# A minibinder for an Aquirufa nucleotidyltransferase family protein

The target is a nucleotidyltransferase family protein from Aquirufa.

Target sequence: MTAENLDKIASYFLKKAQIKRAWLFGSHARGTHSPTSDIDIQIQVFKNTPFTLFDLAEIQQDLSQLLALEVDLVMLGAPLKSIAKQLNHDKILIYENLHPKLERANPMPLKWM

Starting binder: SEEELEGLSPEERKRRRLRMLERFKASLEAIRRRLAGDPRRRRLIARRVLRLAKRQFDDPQIRRNTERVLRDFLAPQ

Predicted complex (target, then binder):
Amino acid sequence: MTAENLDKIASYFLKKAQIKRAWLFGSHARGTHSPTSDIDIQIQVFKNTPFTLFDLAEIQQDLSQLLALEVDLVMLGAPLKSIAKQLNHDKILIYENLHPKLERANPMPLKWM
Amino acid sequence: SEEELEGLSPEERKRRRLRMLERFKASLEAIRRRLAGDPRRRRLIARRVLRLAKRQFDDPQIRRNTERVLRDFLAPQ
């Protein structure tokens, strides 16, 4: 993972008010990646912020285009538990929005999707 | 969680569902407006939504709802 690509990712997330934190994980976080390896990113959304699979897909598409590599996004607390232990072990914080305005106790469930 | 929602009165559950539905509709409308002039990007994002739904959720109702929403999202009007 290059410093230039980290800056591009952070600059992109600055434009997305919904995103509280993002972590790099997988081969790019471990330093075992090839030049064509997918970039694995976990995101956390502010509580009480509407966020759907369309939002996730849009971010994934935009980052893949920006970086000229496939970006694979997962949400914090997603049901894909098979990678959760490895993910938590290796992940590196790459973006944090310190704005507290959007935090509320009423999270939006995804079951309507 | 589903259990926490069941601890609410029927009226409170209905109000929460309506608020969530309105927020979801607003999010979709914002995405549709951003993509109105870009049918290629709209198709790419719809394809990604279908892939994500299949990978992240093992629930047939989420898949059916996702397919219905995609049909509406891709419709000309």
């Amino acid at each position: 993972m290059t410093a230039e690509n980290l800056d591009k990712i952070a600059s992109y997330f600055l434009k997305k008010a919904q995103i509280k934190r993002a972590w790099l994980f997988g081969s790019h976080a471990r330093g075992t990646h090839s030049p064509t390896s997918d970039i694995d990113i976990q995101i956390q959304v502010f509580k009480n912020t509407p966020f759907t699979l369309f939002d996730l897909a849009e971010i994934q598409q935009d980052l893949s285009q920006l970086l000229a590599l496939e970006v694979d996004l997962v949400m914090l607390g997603a049901p894909l538990k098979s990678i959760a232990k490895q993910l938590n072990h290796d992940k590196i914080l790459i973006y944090e929005n310190l704005h507290p305005k959007l935090e509320r106790a009423n999270p939006m469930p995804l079951k309507w999707m | 969680s589903e259990e926490e929602l069941e601890g609410l009165s029927p009226e409170e559950r209905k109000r929460r569902r309506l608020r969530m539905l309105e927020r979801f509709k607003a999010s979709l409308e914002a995405i549709r407006r951003r993509l109105a002039g870009d049918p290629r990007r709209r198709r790419l994002i719809a394809r990604r939504v279908l892939r994500l739904a299949k990978r992240q959720f093992d629930d047939p109702q989420i898949r059916r709802n996702t397919e219905r929403v995609l049909r509406d999202f891709l419709a000309p009007q």

All structures and outcomes here are computed, with each effect judged by a predicted interface score and nothing measured in a lab.

## The binder's N-terminus and first two helices

Step 1. What does Arg23Met do in binder helix 1, where the arginine rests against target Pro50?

Result: Predicted affinity is about the same, so the starting design remains the running best. Met23 has no steady partner and the pose shifts, suggesting that the arginine's contact is dispensable.

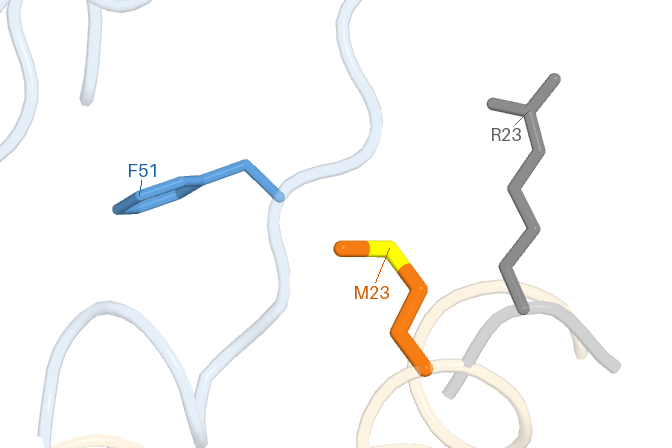
Arg23Met near target Phe51, with the old binder laid onto the new pose, the old side chain gray, the new one orange and target residues blue. These views use one predicted model apiece and draw its polar contacts as dashes; the discussion ignores those that don't recur across predictions.

Step 2. Binder Ala53, in helix 2, only grazes target Leu53. How does Ala53Gly fare?

Result: It is inferior by the score and is dropped. The binder can no longer be placed with confidence, perhaps because flexible glycine destabilizes the helix.

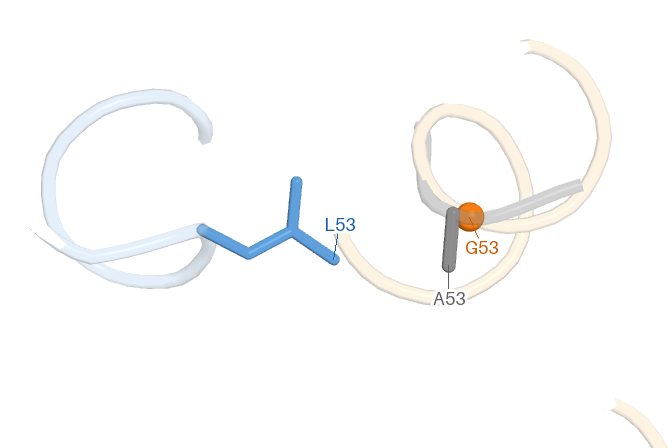
Ala53Gly beside target Leu53.

Step 3. Binder Phe24, in helix 1, lies against target Met108 and Met113. What follows from Phe24Gln?

Result: Predicted affinity increases, making this the running best. Gln24 meets target Thr52 in a shifted pose. Binder Arg23 gains a hydrogen bond to the backbone of target Asn48, while contacts with target Leu110 and Met113 disappear. Removing the ring may let the binder settle away from that hydrophobic C-terminal stretch.

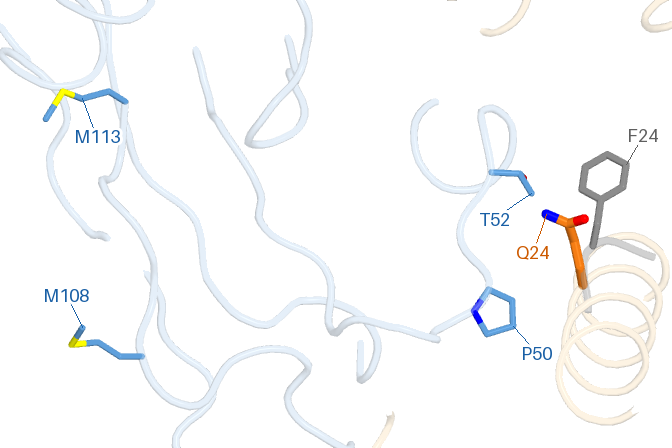
Phe24Gln with target Pro50, Thr52, Met108 and Met113.

Step 4. Binder Glu3, in the N-terminal loop, has no lasting target contact. What is the effect of Glu3His?

Result: The score is essentially level, and the running best stands. His3 also finds no partner, which probably explains why.

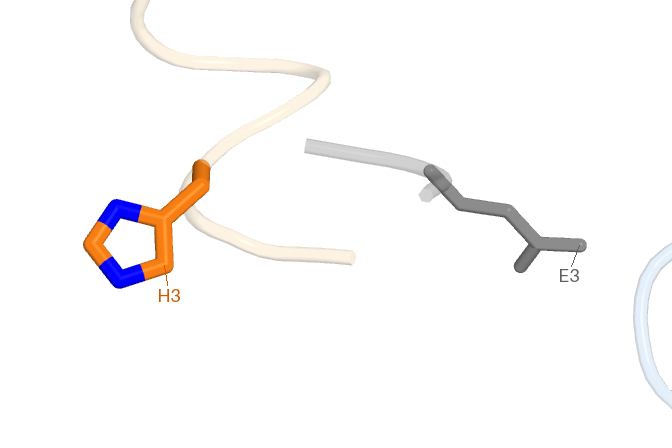
Glu3His, with the old binder laid onto the new pose and no target residue close enough to draw.

Step 5. Binder Arg23 now touches target Pro50 and bonds to the backbone of target Asn48. How does Arg23Thr compare?

Result: This is a predicted loss, so arginine stays. Thr23 contacts target Pro50 and Met108 in a shifted pose, and binder Leu28 leaves target Thr52. Since methionine is tolerated here, the cause may be threonine's beta-branching, which suits helices poorly.

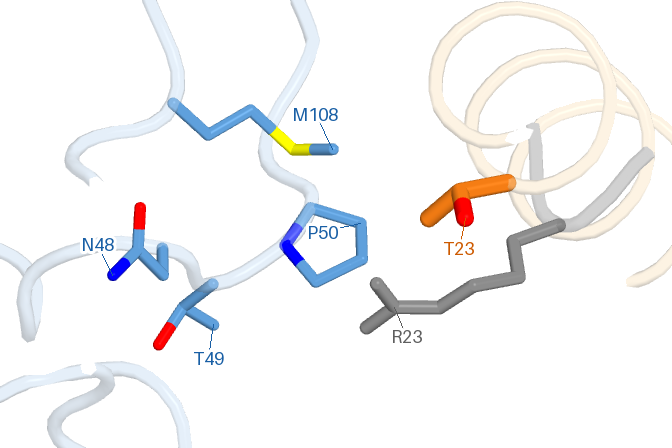
Arg23Thr with target Asn48, Thr49, Pro50 and Met108.

Step 6. What happens with Ala53Trp, at the binder alanine that just brushes target Leu53?

Result: Predicted affinity decreases, and alanine is retained. Trp53 does press against target Leu53, but binder Arg34 ends up near the like-charged target Lys16. With glycine also inferior, the site seems to suit a small, helix-forming side chain.

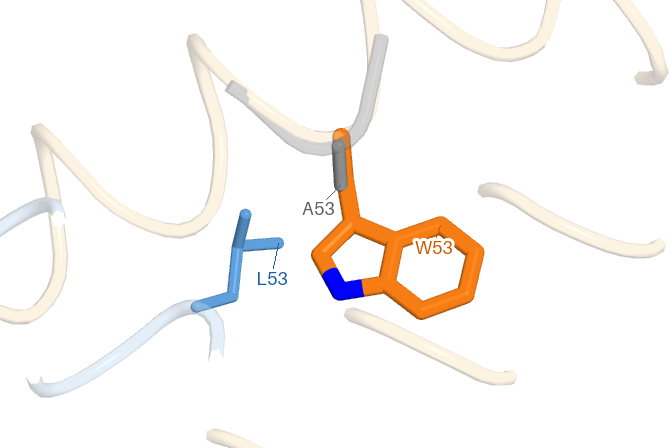
Ala53Trp beside target Leu53.

Step 7. Binder Glu2 is a loop residue without a steady target partner. What does Glu2Tyr bring?

Result: There is no clear predicted change, and the running best holds. The pose shifts and binder Glu4 reaches target Lys47, but Tyr2 itself stays unengaged, probably too peripheral to matter.

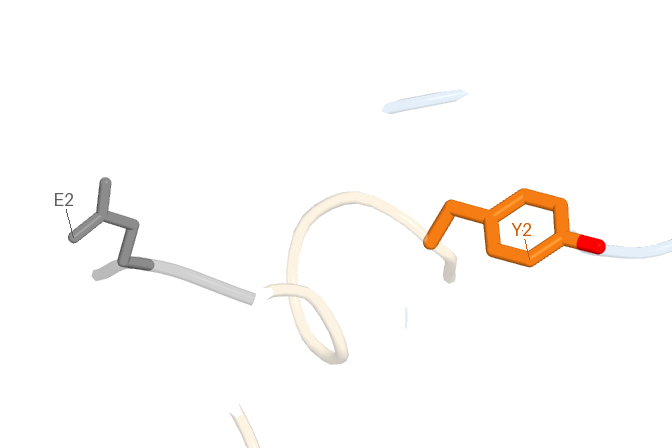
Glu2Tyr, with the old binder overlaid on the new pose and no target residue within drawing range.

## Target Phe54 and the polar contacts

Step 8. Binder Ile31, in helix 1, sits against Phe54 and Glu58 of a target helix. How does Ile31Leu fare?

Result: Superior by the score, it becomes the running best. Leu31 keeps the Phe54 contact, and a shift brings binder Met20 onto target Thr49 and binder Gln24 onto target Pro50, although some other packing is lost. Leucine may help by staying hydrophobic while fitting a helix better.

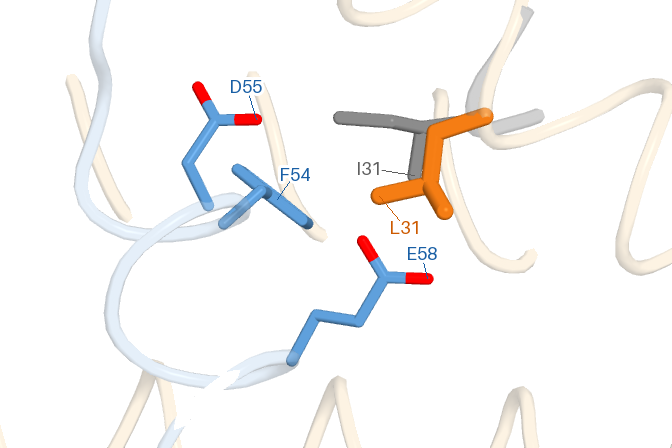
Ile31Leu with target Phe54, Asp55 and Glu58.

Step 9. Binder Asp58, in the loop after helix 2, forms a salt bridge with target Lys81. What does the charge reversal Asp58Lys do?

Result: Predicted affinity hardly moves, and the replacement is not kept. Lys58 has no stable contact, and binder Arg48 loses its hydrogen bond to target Ser64. The salt bridge apparently contributes little.

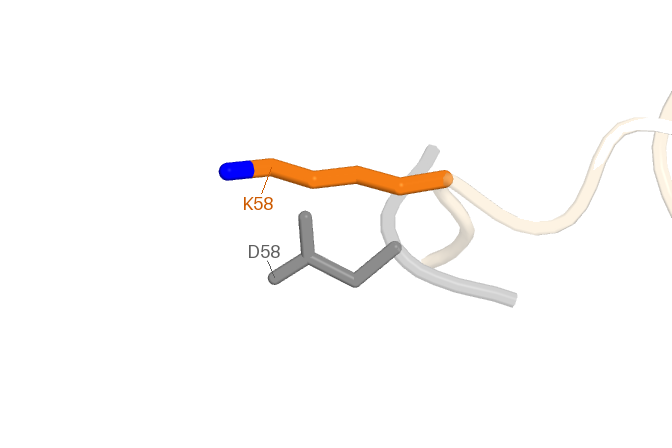
Asp58Lys, with the old binder superposed on the new pose and no target residue near enough to show.

Step 10. Binder Leu31 leans on target Phe54. What follows from Leu31Glu?

Result: The predicted loss is large, so leucine stays. Glu31 still touches Phe54 but lies close to target Glu58, and binder Met20 loses its contacts with the target loop from Asn48 to Pro50. Charge repulsion and the cost of placing a carboxylate against a hydrophobic ring are likely causes.

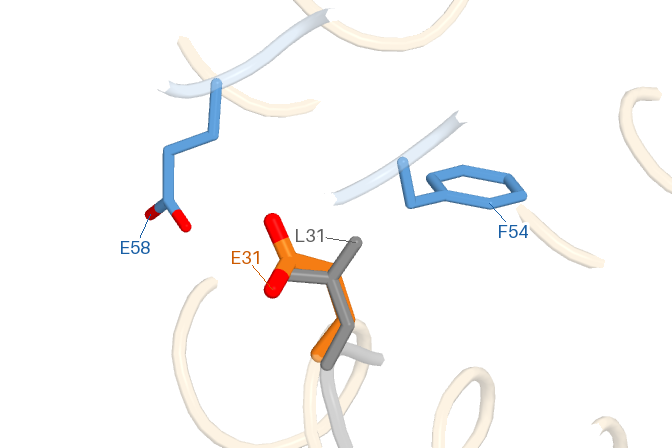
Leu31Glu with target Phe54 and Glu58.

Step 11. Binder Arg23 still contacts target Pro50 and the backbone of target Asn48. How does Arg23Leu compare?

Result: The two are about equal by the score, leaving the running best unchanged. Leu23 keeps the Pro50 contact without the hydrogen bond, suggesting that helix compatibility matters more here than that bond.

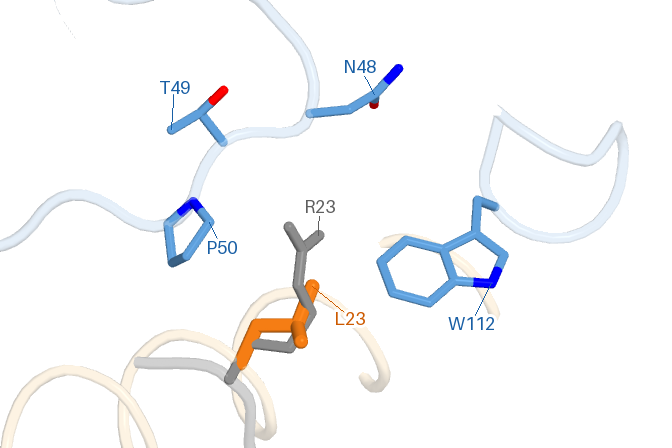
Arg23Leu with target Asn48, Thr49, Pro50 and Trp112.

Step 12. Binder Arg48, in helix 2, lies along target Ala57, Gln60 and Gln61, hydrogen-bonds to Gln61 and Ser64, and forms a salt bridge with Glu70. What does Arg48His do?

Result: Predicted affinity decreases sharply, and arginine is kept. His48 touches only target Ala57 and Gln61. Shorter and mostly neutral, histidine probably cannot reproduce the polar network, and a new salt bridge from binder Arg51 to target Asp72 does not compensate.

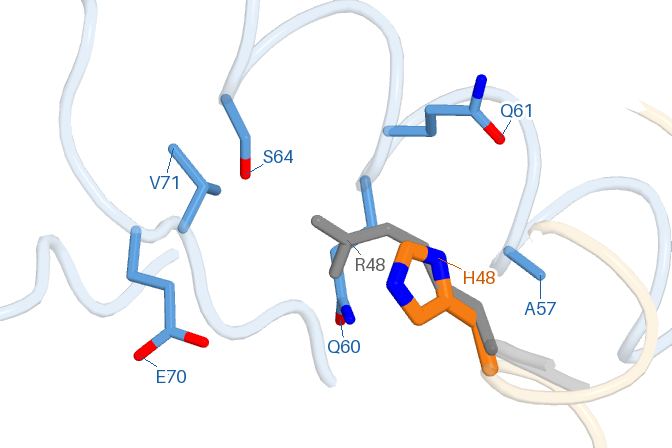
Arg48His with target Ala57, Gln60, Gln61, Ser64, Glu70 and Val71.

## Target Thr52 to Phe54 and the nearby strand

Step 13. Binder Leu28, in helix 1, contacts target Phe54. What is the effect of Leu28Ala?

Result: A predicted gain makes this the running best. Ala28 still meets Phe54, and the pose shifts so that binder Ser27 hydrogen-bonds to target Thr52 while binder Met20 leaves the target loop. The smaller side chain may let helix 1 seat more closely.

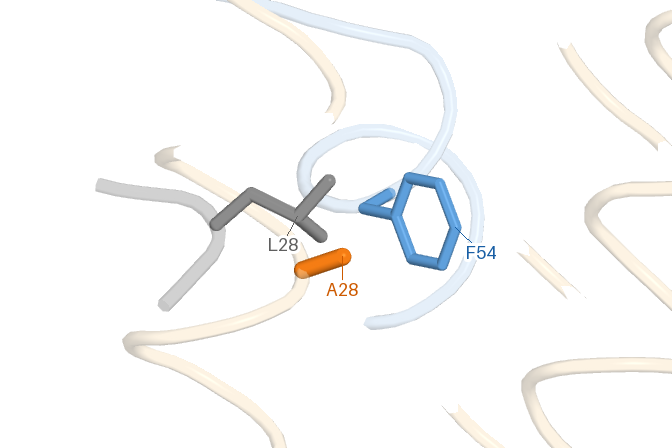
Leu28Ala beside target Phe54.

Step 14. Binder Phe57, in the loop after helix 2, rests on target Leu53. How does Phe57Val fare?

Result: It is superior by the score and is carried forward. Val57 keeps the Leu53 contact, while binder Gln24 and Gln56 gain hydrogen bonds to the backbones of target Leu53 and Met75, respectively. Binder Leu31 trades target Phe54 for Glu58. Less bulk plausibly makes room for the new bonds.

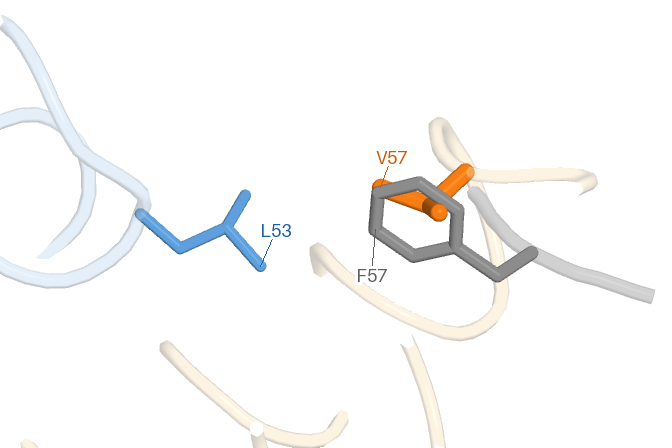
Phe57Val beside target Leu53.

Step 15. Binder Arg51, in helix 2, has no persistent target contact. What does Arg51Met bring?

Result: Predicted affinity stays about level, and the running best is retained. Met51 is likewise unengaged, so this position seems to add little to the interface.

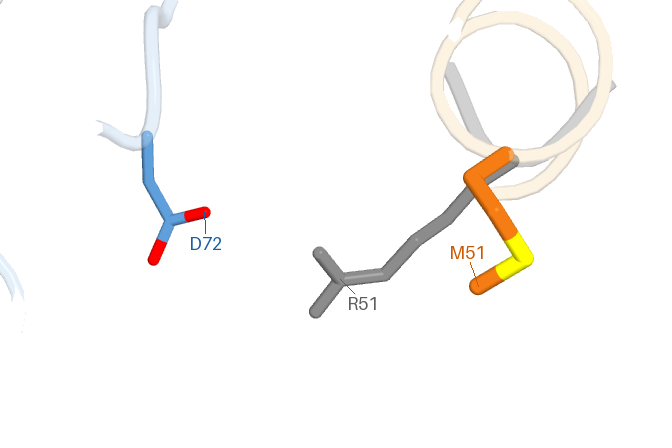
Arg51Met near target Asp72.

Step 16. Binder Ser27, in helix 1, touches target Thr52 and hydrogen-bonds to it. What follows from Ser27Trp?

Result: The variant is far inferior by the score and is set aside. Trp27 lies against target Pro50 and Thr52, but the hydrogen bond is gone, as is the one from binder Gln24 to target Leu53. The large ring probably disrupts a close fit.

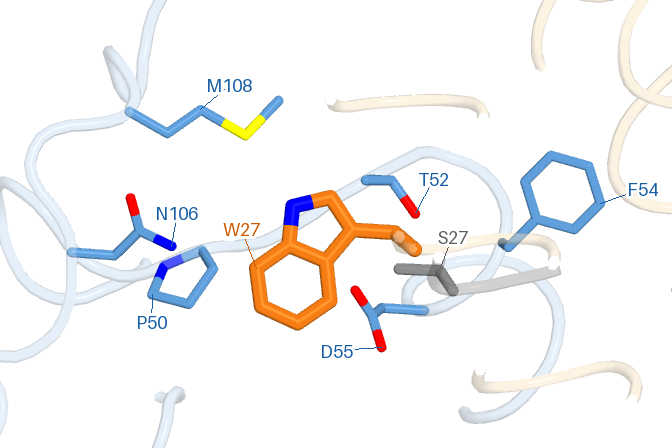
Ser27Trp with target Pro50, Thr52, Phe54, Asp55, Asn106 and Met108.

## The whole interface

The overall best design carries Phe24Gln/Leu28Ala/Ile31Leu/Phe57Val. It is far superior to the start by the score, and its interface is predicted with confidence.

Final binder: SEEELEGLSPEERKRRRLRMLERQKASAEALRRRLAGDPRRRRLIARRVLRLAKRQVDDPQIRRNTERVLRDFLAPQ

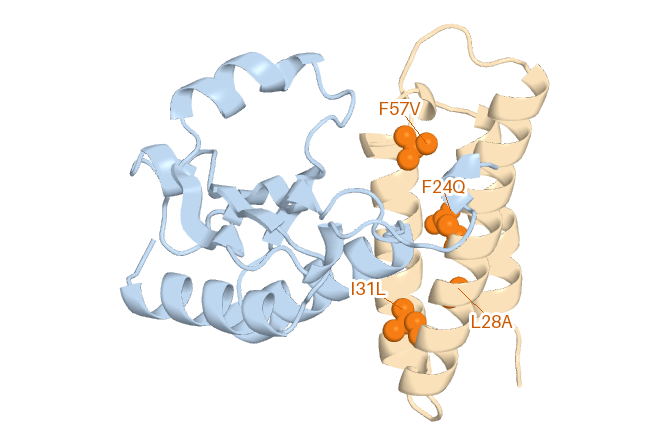
The final complex, with the target pale blue, the binder pale orange and side chains that differ from the start as orange spheres.

The predictions favor hydrophobic cover for target Leu53, Phe54, Leu56 and Ala57, supplied by binder Ala28, Val49, Leu52, Val57, Val69, Leu70 and Phe73. At binder positions 28 and 57 the smaller side chain is preferred, and at 31, leucine.

Around this core, they favor a long, positive side chain at binder position 48, where arginine reaches target Gln61 and Glu70. Binder Gln24, Ser27 and Gln56 supply modelled hydrogen bonds, while binder Arg34 and Arg41, never replaced here, pair with target Glu58 and Asp62.

On the binder, the predictions argue against bulky rings at 24, 27, 53 and 57, glycine at 53, threonine at 23, histidine at 48, and a negative charge at 31 beside target Glu58.